Student: The target is a bacterial 2-amino-4-hydroxy-6-hydroxymethyldihydropteridine pyrophosphokinase, with this sequence: MSDRSDRAGEDRRHRAVAWIGIGSNLDNPARHVADALATLADGAEPRLLARSRCYRTVPVGGPADQPMFCNAAAAVATTRDAPALLSYLQAIESAHGRIRDVRWGPRTLDLDIIAYDDRRSADPRLTLPHPRAHERAFVLVPLAEIAPALSLGPAGRVIDCLARVDANDIAPWRGAG

The starting design is a 77-residue minibinder: MEEKLARLTPEEREDYDRLFREIYGDSPEELLRIARDPGSADEGLREDLAQPLFRRAMENYLRTFQEYAERERRRRQ

Predicted complex (target, then binder):
């Protein structure tokens, strides 16, 4: 049983802080990530608090002939609860995720909630903290730039998780700027 | 850092302070005070602040937040 319910009144008076993972590997990935960050920066709710640089990352499972990802991380203050924030992020994906204007194309942009305050959730549609972030260098490297002390649950802090993964093939994406 | 903190509106500062308390357990002013007088801080926080990555993250937060705040001020005139 969690003590979160005892704090519900305090949380309703404050904006929550949410940590967003951002990625793309299609149709000029760095532009899609930069545009998503610009969308977050342009609004007052959610309010952008910090963003990482864009990073060039190699997909898990093999570097040789797989498309590169562009990844970034952001922190926002939001009055939305976590499900409502997820819906907002999905609307951004829809607006920027189509290669063409038809249902045929795959999504070109992924936005994930990595953490939302200290909230724990086992809901498979919105597990908090994100259940795999602690082992993913492409999440951890950009997130460490803005949140080295952020807890990812039992796995520990971002900076500690980063020390346990291979990040050698990750570098800032200079062409994005 | 202190000069940049002084430019935040009270609302912007509240969001920034909440962020810092959630991550570091302390406000930006307390972290800056501890950086000047490390003997006053608990050992865990002092060790974190000694790492360049933690100091760079503080600078990144403030920079990005101020860029957003400047854009908002221009939009409102």
């Amino acid at each position: 049983m969690s003590d979160r319910s005892d704090r519900a009144g305090e949380d309703r008076r404050h904006r929550a802080v949410a940590w967003i993972g951002i990625g793309s590997n299609l149709d000029n990935p760095a532009r899609h990530v930069a545009d998503a960050l610009a969308t977050l920066a342009d609004g007052a709710e959610p309010r952008l608090l910090a963003r990482s640089r864009c990073y060039r990352t190699v997909p898990v499972g093999g570097p040789a002939d797989q498309p590169m990802f562009c990844n970034a991380a952001a922190a926002v203050a939001t009055t939305r609860d976590a499900p409502a924030l997820l819906s907002y992020l999905q609307a951004i994906e829809s607006a920027h995720g189509r290669i063409r204007d038809v249902r045929w194309g795959p999504r070109t942009l992924d936005l994930d909630i990595i953490a939302y305050d200290d909230r724990r959730s086992a809901d498979p549609r919105l597990t908090l903290p994100h259940p795999r972030a602690h082992e993913r260098a492409f999440v951890l490297v950009p997130l460490a730039e803005i949140a080295p002390a952020l807890s990812l649950g039992p796995a520990g802090r971002v900076i500690d998780c980063l020390a346990r993964v291979d990040a050698n093939d990750i570098a800032p994406w200079r062409g994005a700027g | 850092m202190e000069e940049k903190l002084a430019r935040l509106t009270p609302e912007e500062r509240e969001d920034y302070d909440r962020l810092f308390r959630e991550i570091y357990g302390d406000s930006p002013e307390e972290l800056l005070r501890i950086a000047r007088d490390p003997g006053s801080a608990d050992e865990g926080l002092r060790e974190d602040l000694a790492q360049p990555l933690f100091r760079r993250a503080m600078e990144n937060y403030l920079r990005t937040f101020q860029e957003y705040a400047e854009r908002e001020r221009r939009r409102r005139q």

How does it sit on the target?

Tutor: It cannot be placed with any confidence. All the structures and binding changes here are computed from modelled interfaces, not measured.

Student: What does D15E do, in the binder's second helix?

Tutor: Asp15 has no assignable contacts, since the starting pose is uncertain. Predicted binding is stronger with the replacement, and this mutant becomes the incumbent, the design to build on and beat. Glu15 forms a salt bridge with target Arg47, perhaps helped at this stage by its longer reach.

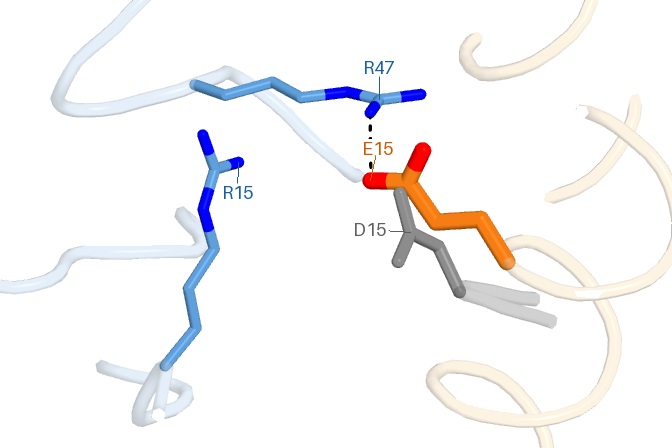
D15E near target Arg15 and Arg47, with the old binder laid onto the new pose, the old side chain gray, the new one orange and target residues blue. Throughout, dashed lines are the polar contacts of just the one model drawn; the discussion ignores those that don't recur across predictions.

Student: Binder Leu53, in helix 5, rests against target Ala144, Pro148 and Ile159. How does L53W fare?

Tutor: It is strongly disfavored by the calculation. The mutant has no reliable pose, which suggests that the indole is too bulky for this patch.

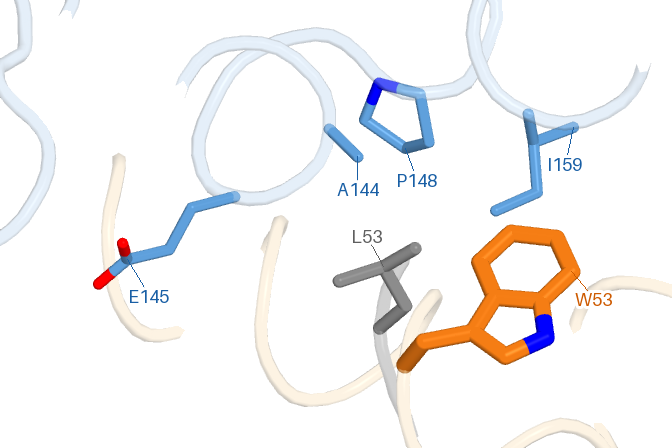
L53W beside target Ala144, Glu145, Pro148 and Ile159.

Student: One turn along, binder Ala57 touches target Ile146 and Pro148. What about A57F?

Tutor: Predicted binding is far weaker, and the binder's placement becomes uncertain. Alanine probably lets the helix lie close to the target, leaving no room for a ring.

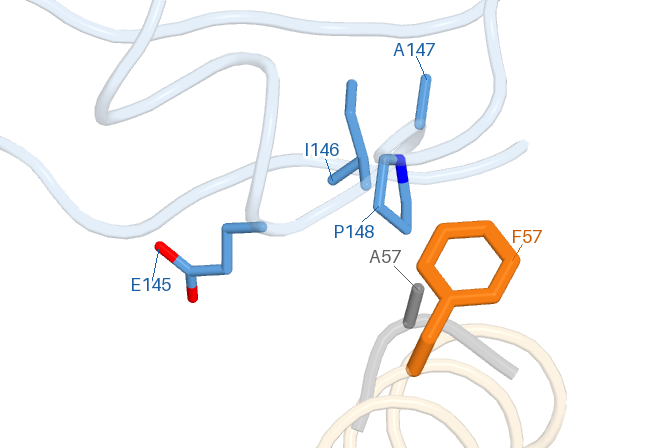
A57F laid onto the earlier pose, with target Glu145, Ile146, Ala147 and Pro148.

Student: E15V changes the binder glutamate that pairs with target Arg47. What happens?

Tutor: It is predicted to be deleterious, so Glu15 stays. No dependable pose emerges. Valine cannot form a salt bridge and suits a helix less well, and either could contribute.

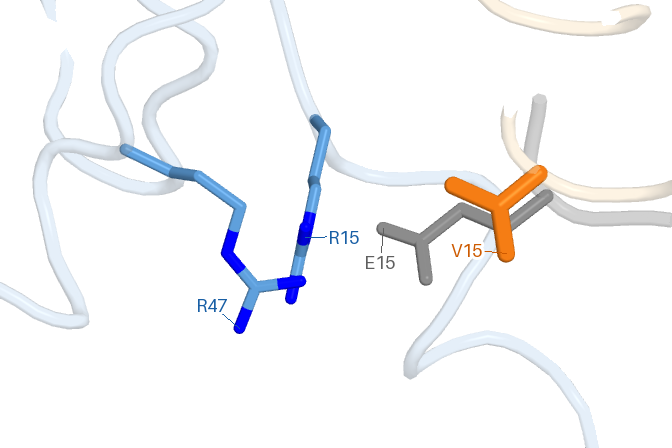
E15V with target Arg15 and Arg47.

Student: Binder Phe65, in helix 5, lies against that same Arg47. And F65E?

Tutor: The calculation disfavors it heavily and finds no settled pose. An acid near an arginine may look attractive, but the ring's broad contact with that side chain seems to matter more.

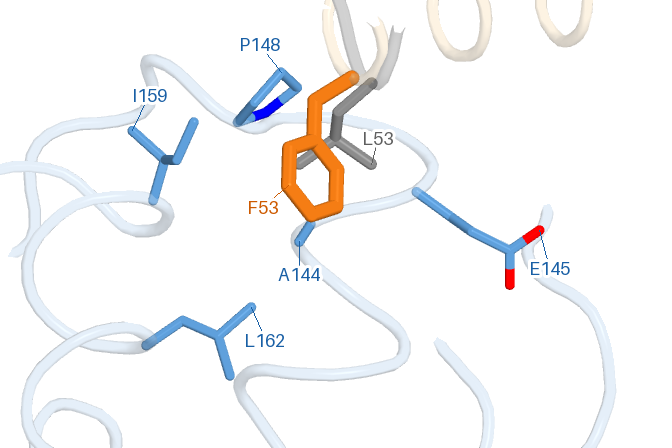
L53F



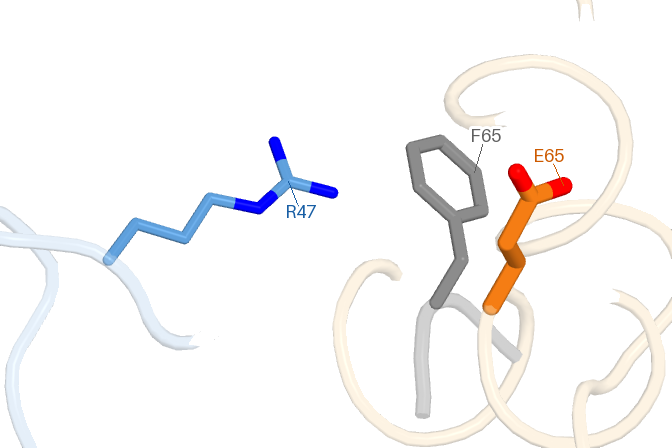
F65E laid onto the earlier pose, beside target Arg47.

Student: In helix 2, binder Glu22 sits close to target Asp117. What comes of E22K?

Tutor: The replacement is predicted to be beneficial and joins the incumbent. Lys22 forms a salt bridge with Asp117 and touches target Ala16 and Val17, so repulsion has likely become attraction. Elsewhere, binder Glu15 pairs with target Arg15, while binder Leu19 and Tyr68 reach target Ala77 and Ala44, respectively.

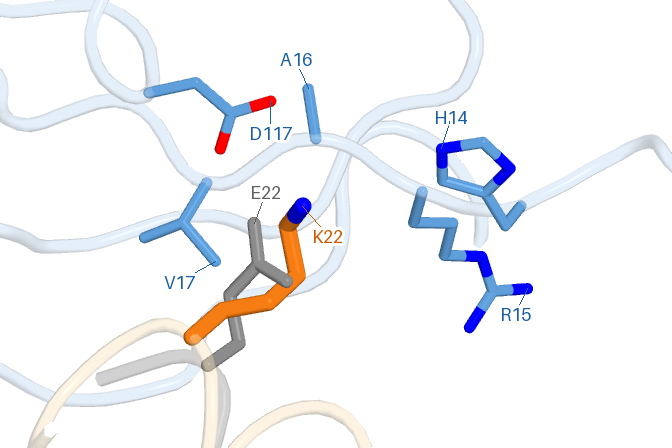
E22K among target His14, Arg15, Ala16, Val17 and Asp117.

Student: Binder Thr64, in helix 5, meets the target strand at Leu48, Leu49 and Ala50. How does T64W do?

Tutor: Predicted binding is much weaker. The mutant cannot be positioned reliably, plausibly because tryptophan does not fit where helix meets strand.

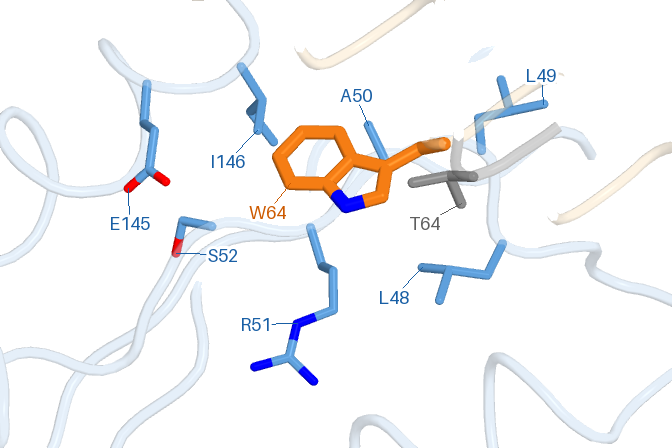
T64W with target Leu48 through Ser52, Glu145 and Ile146.

Student: Binder Gly44, in helix 4, has no consistent target contact. What does G44E change?

Tutor: It is predicted to be neutral, and the incumbent keeps glycine. Glu44 only grazes target Arg157, apparently too little for the opposite charges to count.

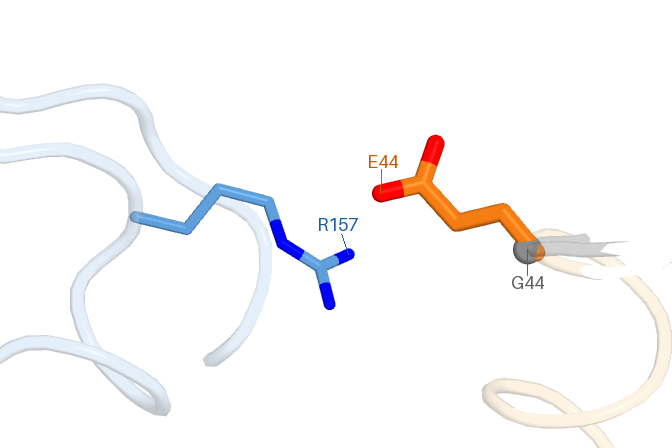
G44E near target Arg157.

Student: Binder Gln66, in helix 5, also lacks a regular partner on the target. What about Q66L?

Tutor: This mutant is favored by the calculation and becomes the incumbent. Leu66 makes no lasting target contact either, though the backbone of binder Phe65 gains a hydrogen bond to target Arg47. Leucine may steady the helix, but its own contacts do not explain the result.

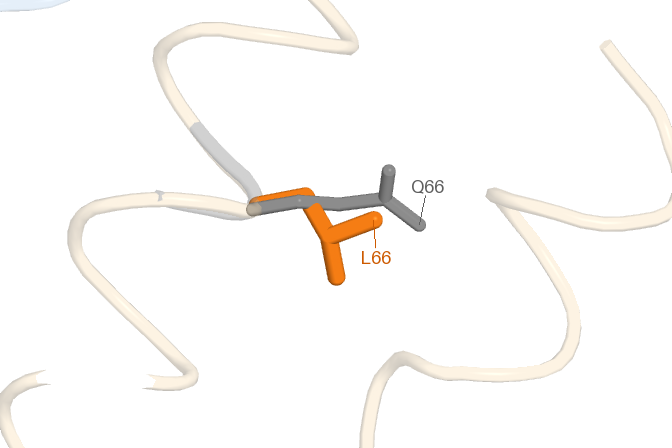
Q66L, with no target residue near enough to be drawn.

Student: Binder Tyr24, in helix 2, just brushes target Ile146. How does Y24V compare?

Tutor: Predicted binding is weaker, so tyrosine stays. Val24 skims target Ala149, and binder Lys22 gains a hydrogen bond to the backbone of target Arg15. However, binder Leu53 leaves target Pro148, and the binder's Phe65 backbone bond disappears. Tyrosine may help hold the binder's helices in position.

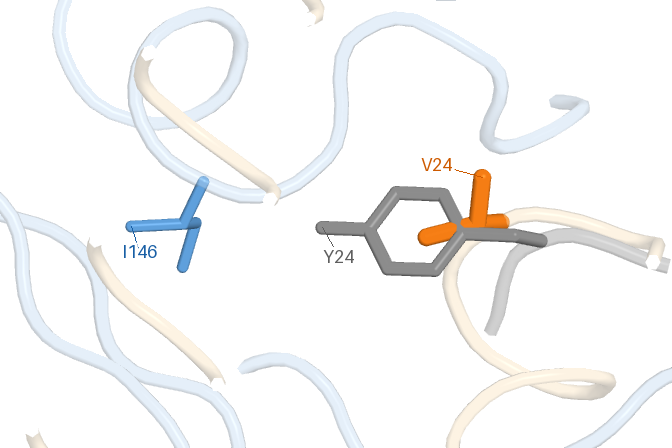
Y24V beside target Ile146.

Student: Binder Arg18 hydrogen-bonds to the backbone of target Arg12, Arg13 and Arg15, and leans on Arg13 and His14. Binder Leu19 contacts target Leu49 and Ala77. What does R18Q+L19A do?

Tutor: The pair is disfavored by the calculation. Gln18 keeps only its contacts with target Arg13, and Ala19 only target Leu49. Binder Lys22 gains the bond to target Arg15, but binder Phe65 loses its backbone bond and Tyr68 its contact with target Ala44. Shorter side chains probably cover this surface less well, though neither replacement can be blamed alone.

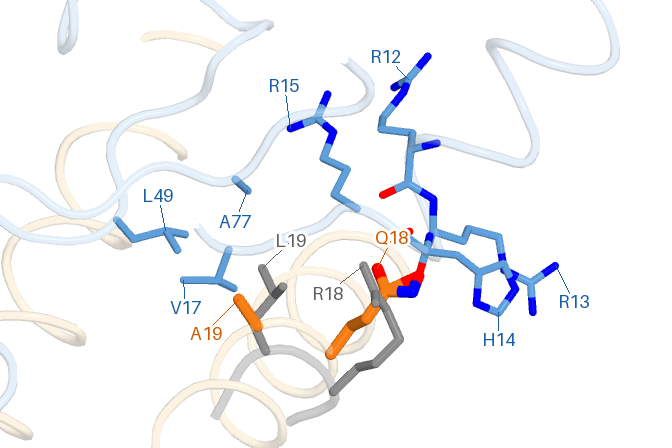
R18Q+L19A with target Arg12 through Arg15, Val17, Leu49 and Ala77.

Student: Binder Leu53 touches target Ala144, Pro148 and Ile159, while binder Tyr68, further along helix 5, touches target Ala44 and Arg47. What about L53V+Y68M?

Tutor: Predicted binding is stronger, and both replacements enter the incumbent. Val53 contacts only target Pro148, and Met68 settles against target Ala41, Arg47 and Leu48. Binder Glu67 and Glu72 gain salt bridges to target Arg51 and Arg47, respectively, and binder Lys22 bonds to the backbone of target Arg15, although binder Phe65 loses its backbone bond. The helix may seat better, but the credit cannot be divided.

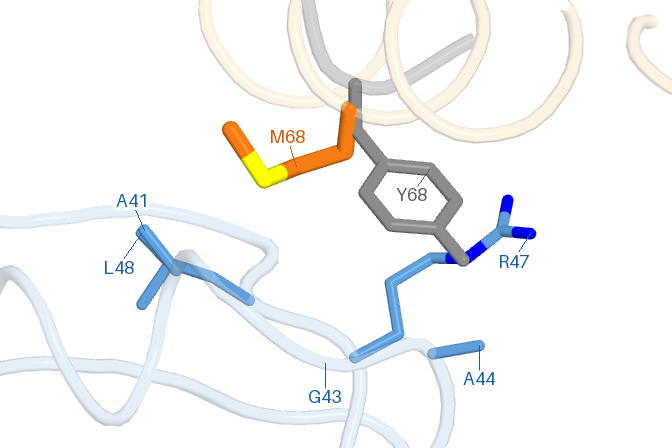
Y68M among target Ala41, Gly43, Ala44, Arg47 and Leu48.

Student: Binder Glu15 now rests against target Arg12. What happens with E15D?

Tutor: Predicted binding is about the same, so Glu15 remains. Asp15 forms a salt bridge with target Arg15, and binder Phe65 regains its backbone bond. Meanwhile, binder Arg18 loses its hydrogen bond to target Arg13, and binder Leu19 leaves target Leu49. With several arginines nearby, either acid seems adequate in this version of the interface.

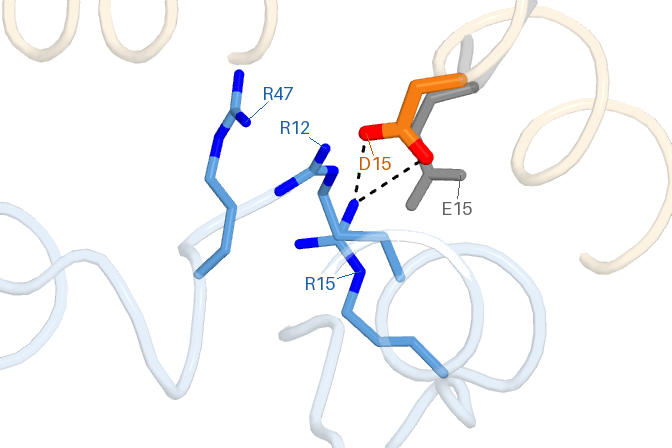
E15D with target Arg12, Arg15 and Arg47.

Student: Binder Asp48, in helix 4, forms a salt bridge with target Arg157. How does D48Y fare?

Tutor: It is predicted to be highly deleterious. Tyr48 hydrogen-bonds to the backbone of target Ala144 and Glu145, and contacts both along with Pro148 and Ile159. The pose shifts: among other changes, binder Ile23 trades target Trp19 for Leu49 and Ala75, and binder Phe54 leaves target Ala149. The new contacts apparently cannot repay the lost salt bridge and the displacement.

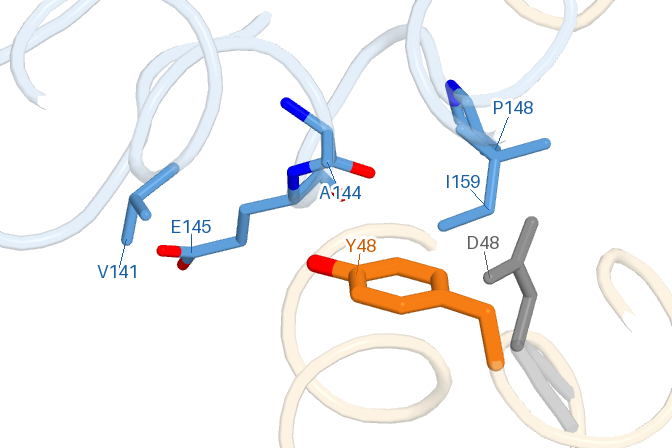
D48Y, with the old binder laid onto the new pose, near target Val141, Ala144, Glu145, Pro148 and Ile159.

Student: Which design is best overall?

Tutor: The incumbent carrying D15E+E22K+L53V+Q66L+Y68M. Its interface is confidently modelled, and its predicted binding is far stronger than the start's. Its sequence is: MEEKLARLTPEEREEYDRLFRKIYGDSPEELLRIARDPGSADEGLREDLAQPVFRRAMENYLRTFLEMAERERRRRQ

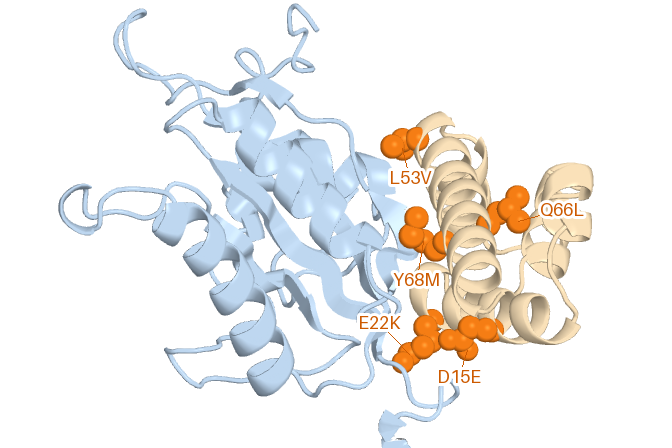
The whole final complex, with the target pale blue, the binder pale orange and side chains that differ from the start as orange spheres.

Student: So what does this target want from a binder?

Tutor: The predictions favor a snug, largely nonpolar contact flanked by complementary charges. In binder helix 2, they favor lysine at 22 facing target Asp117, and an acid at 15 near the target's arginines. Binder Arg18 and Leu19, tested only together, are best kept to hold the target's loop backbone and Leu49. In helix 4, binder Asp48 suits target Arg157.

Along binder helix 5, they favor modest side chains at 53, 57 and 64, against the target's Pro148 patch and its Leu48 to Ala50 strand. Binder Val53 and Met68 are favored as a pair, with Glu67 and Glu72 meeting target arginines. The binder's Phe65, Leu66 and Tyr24 are also preferred, possibly as structural support.

The predictions argue against aromatic bulk at binder positions 48, 53, 57 and 64, an acid at 22 or 65, and valine at 15 or 24.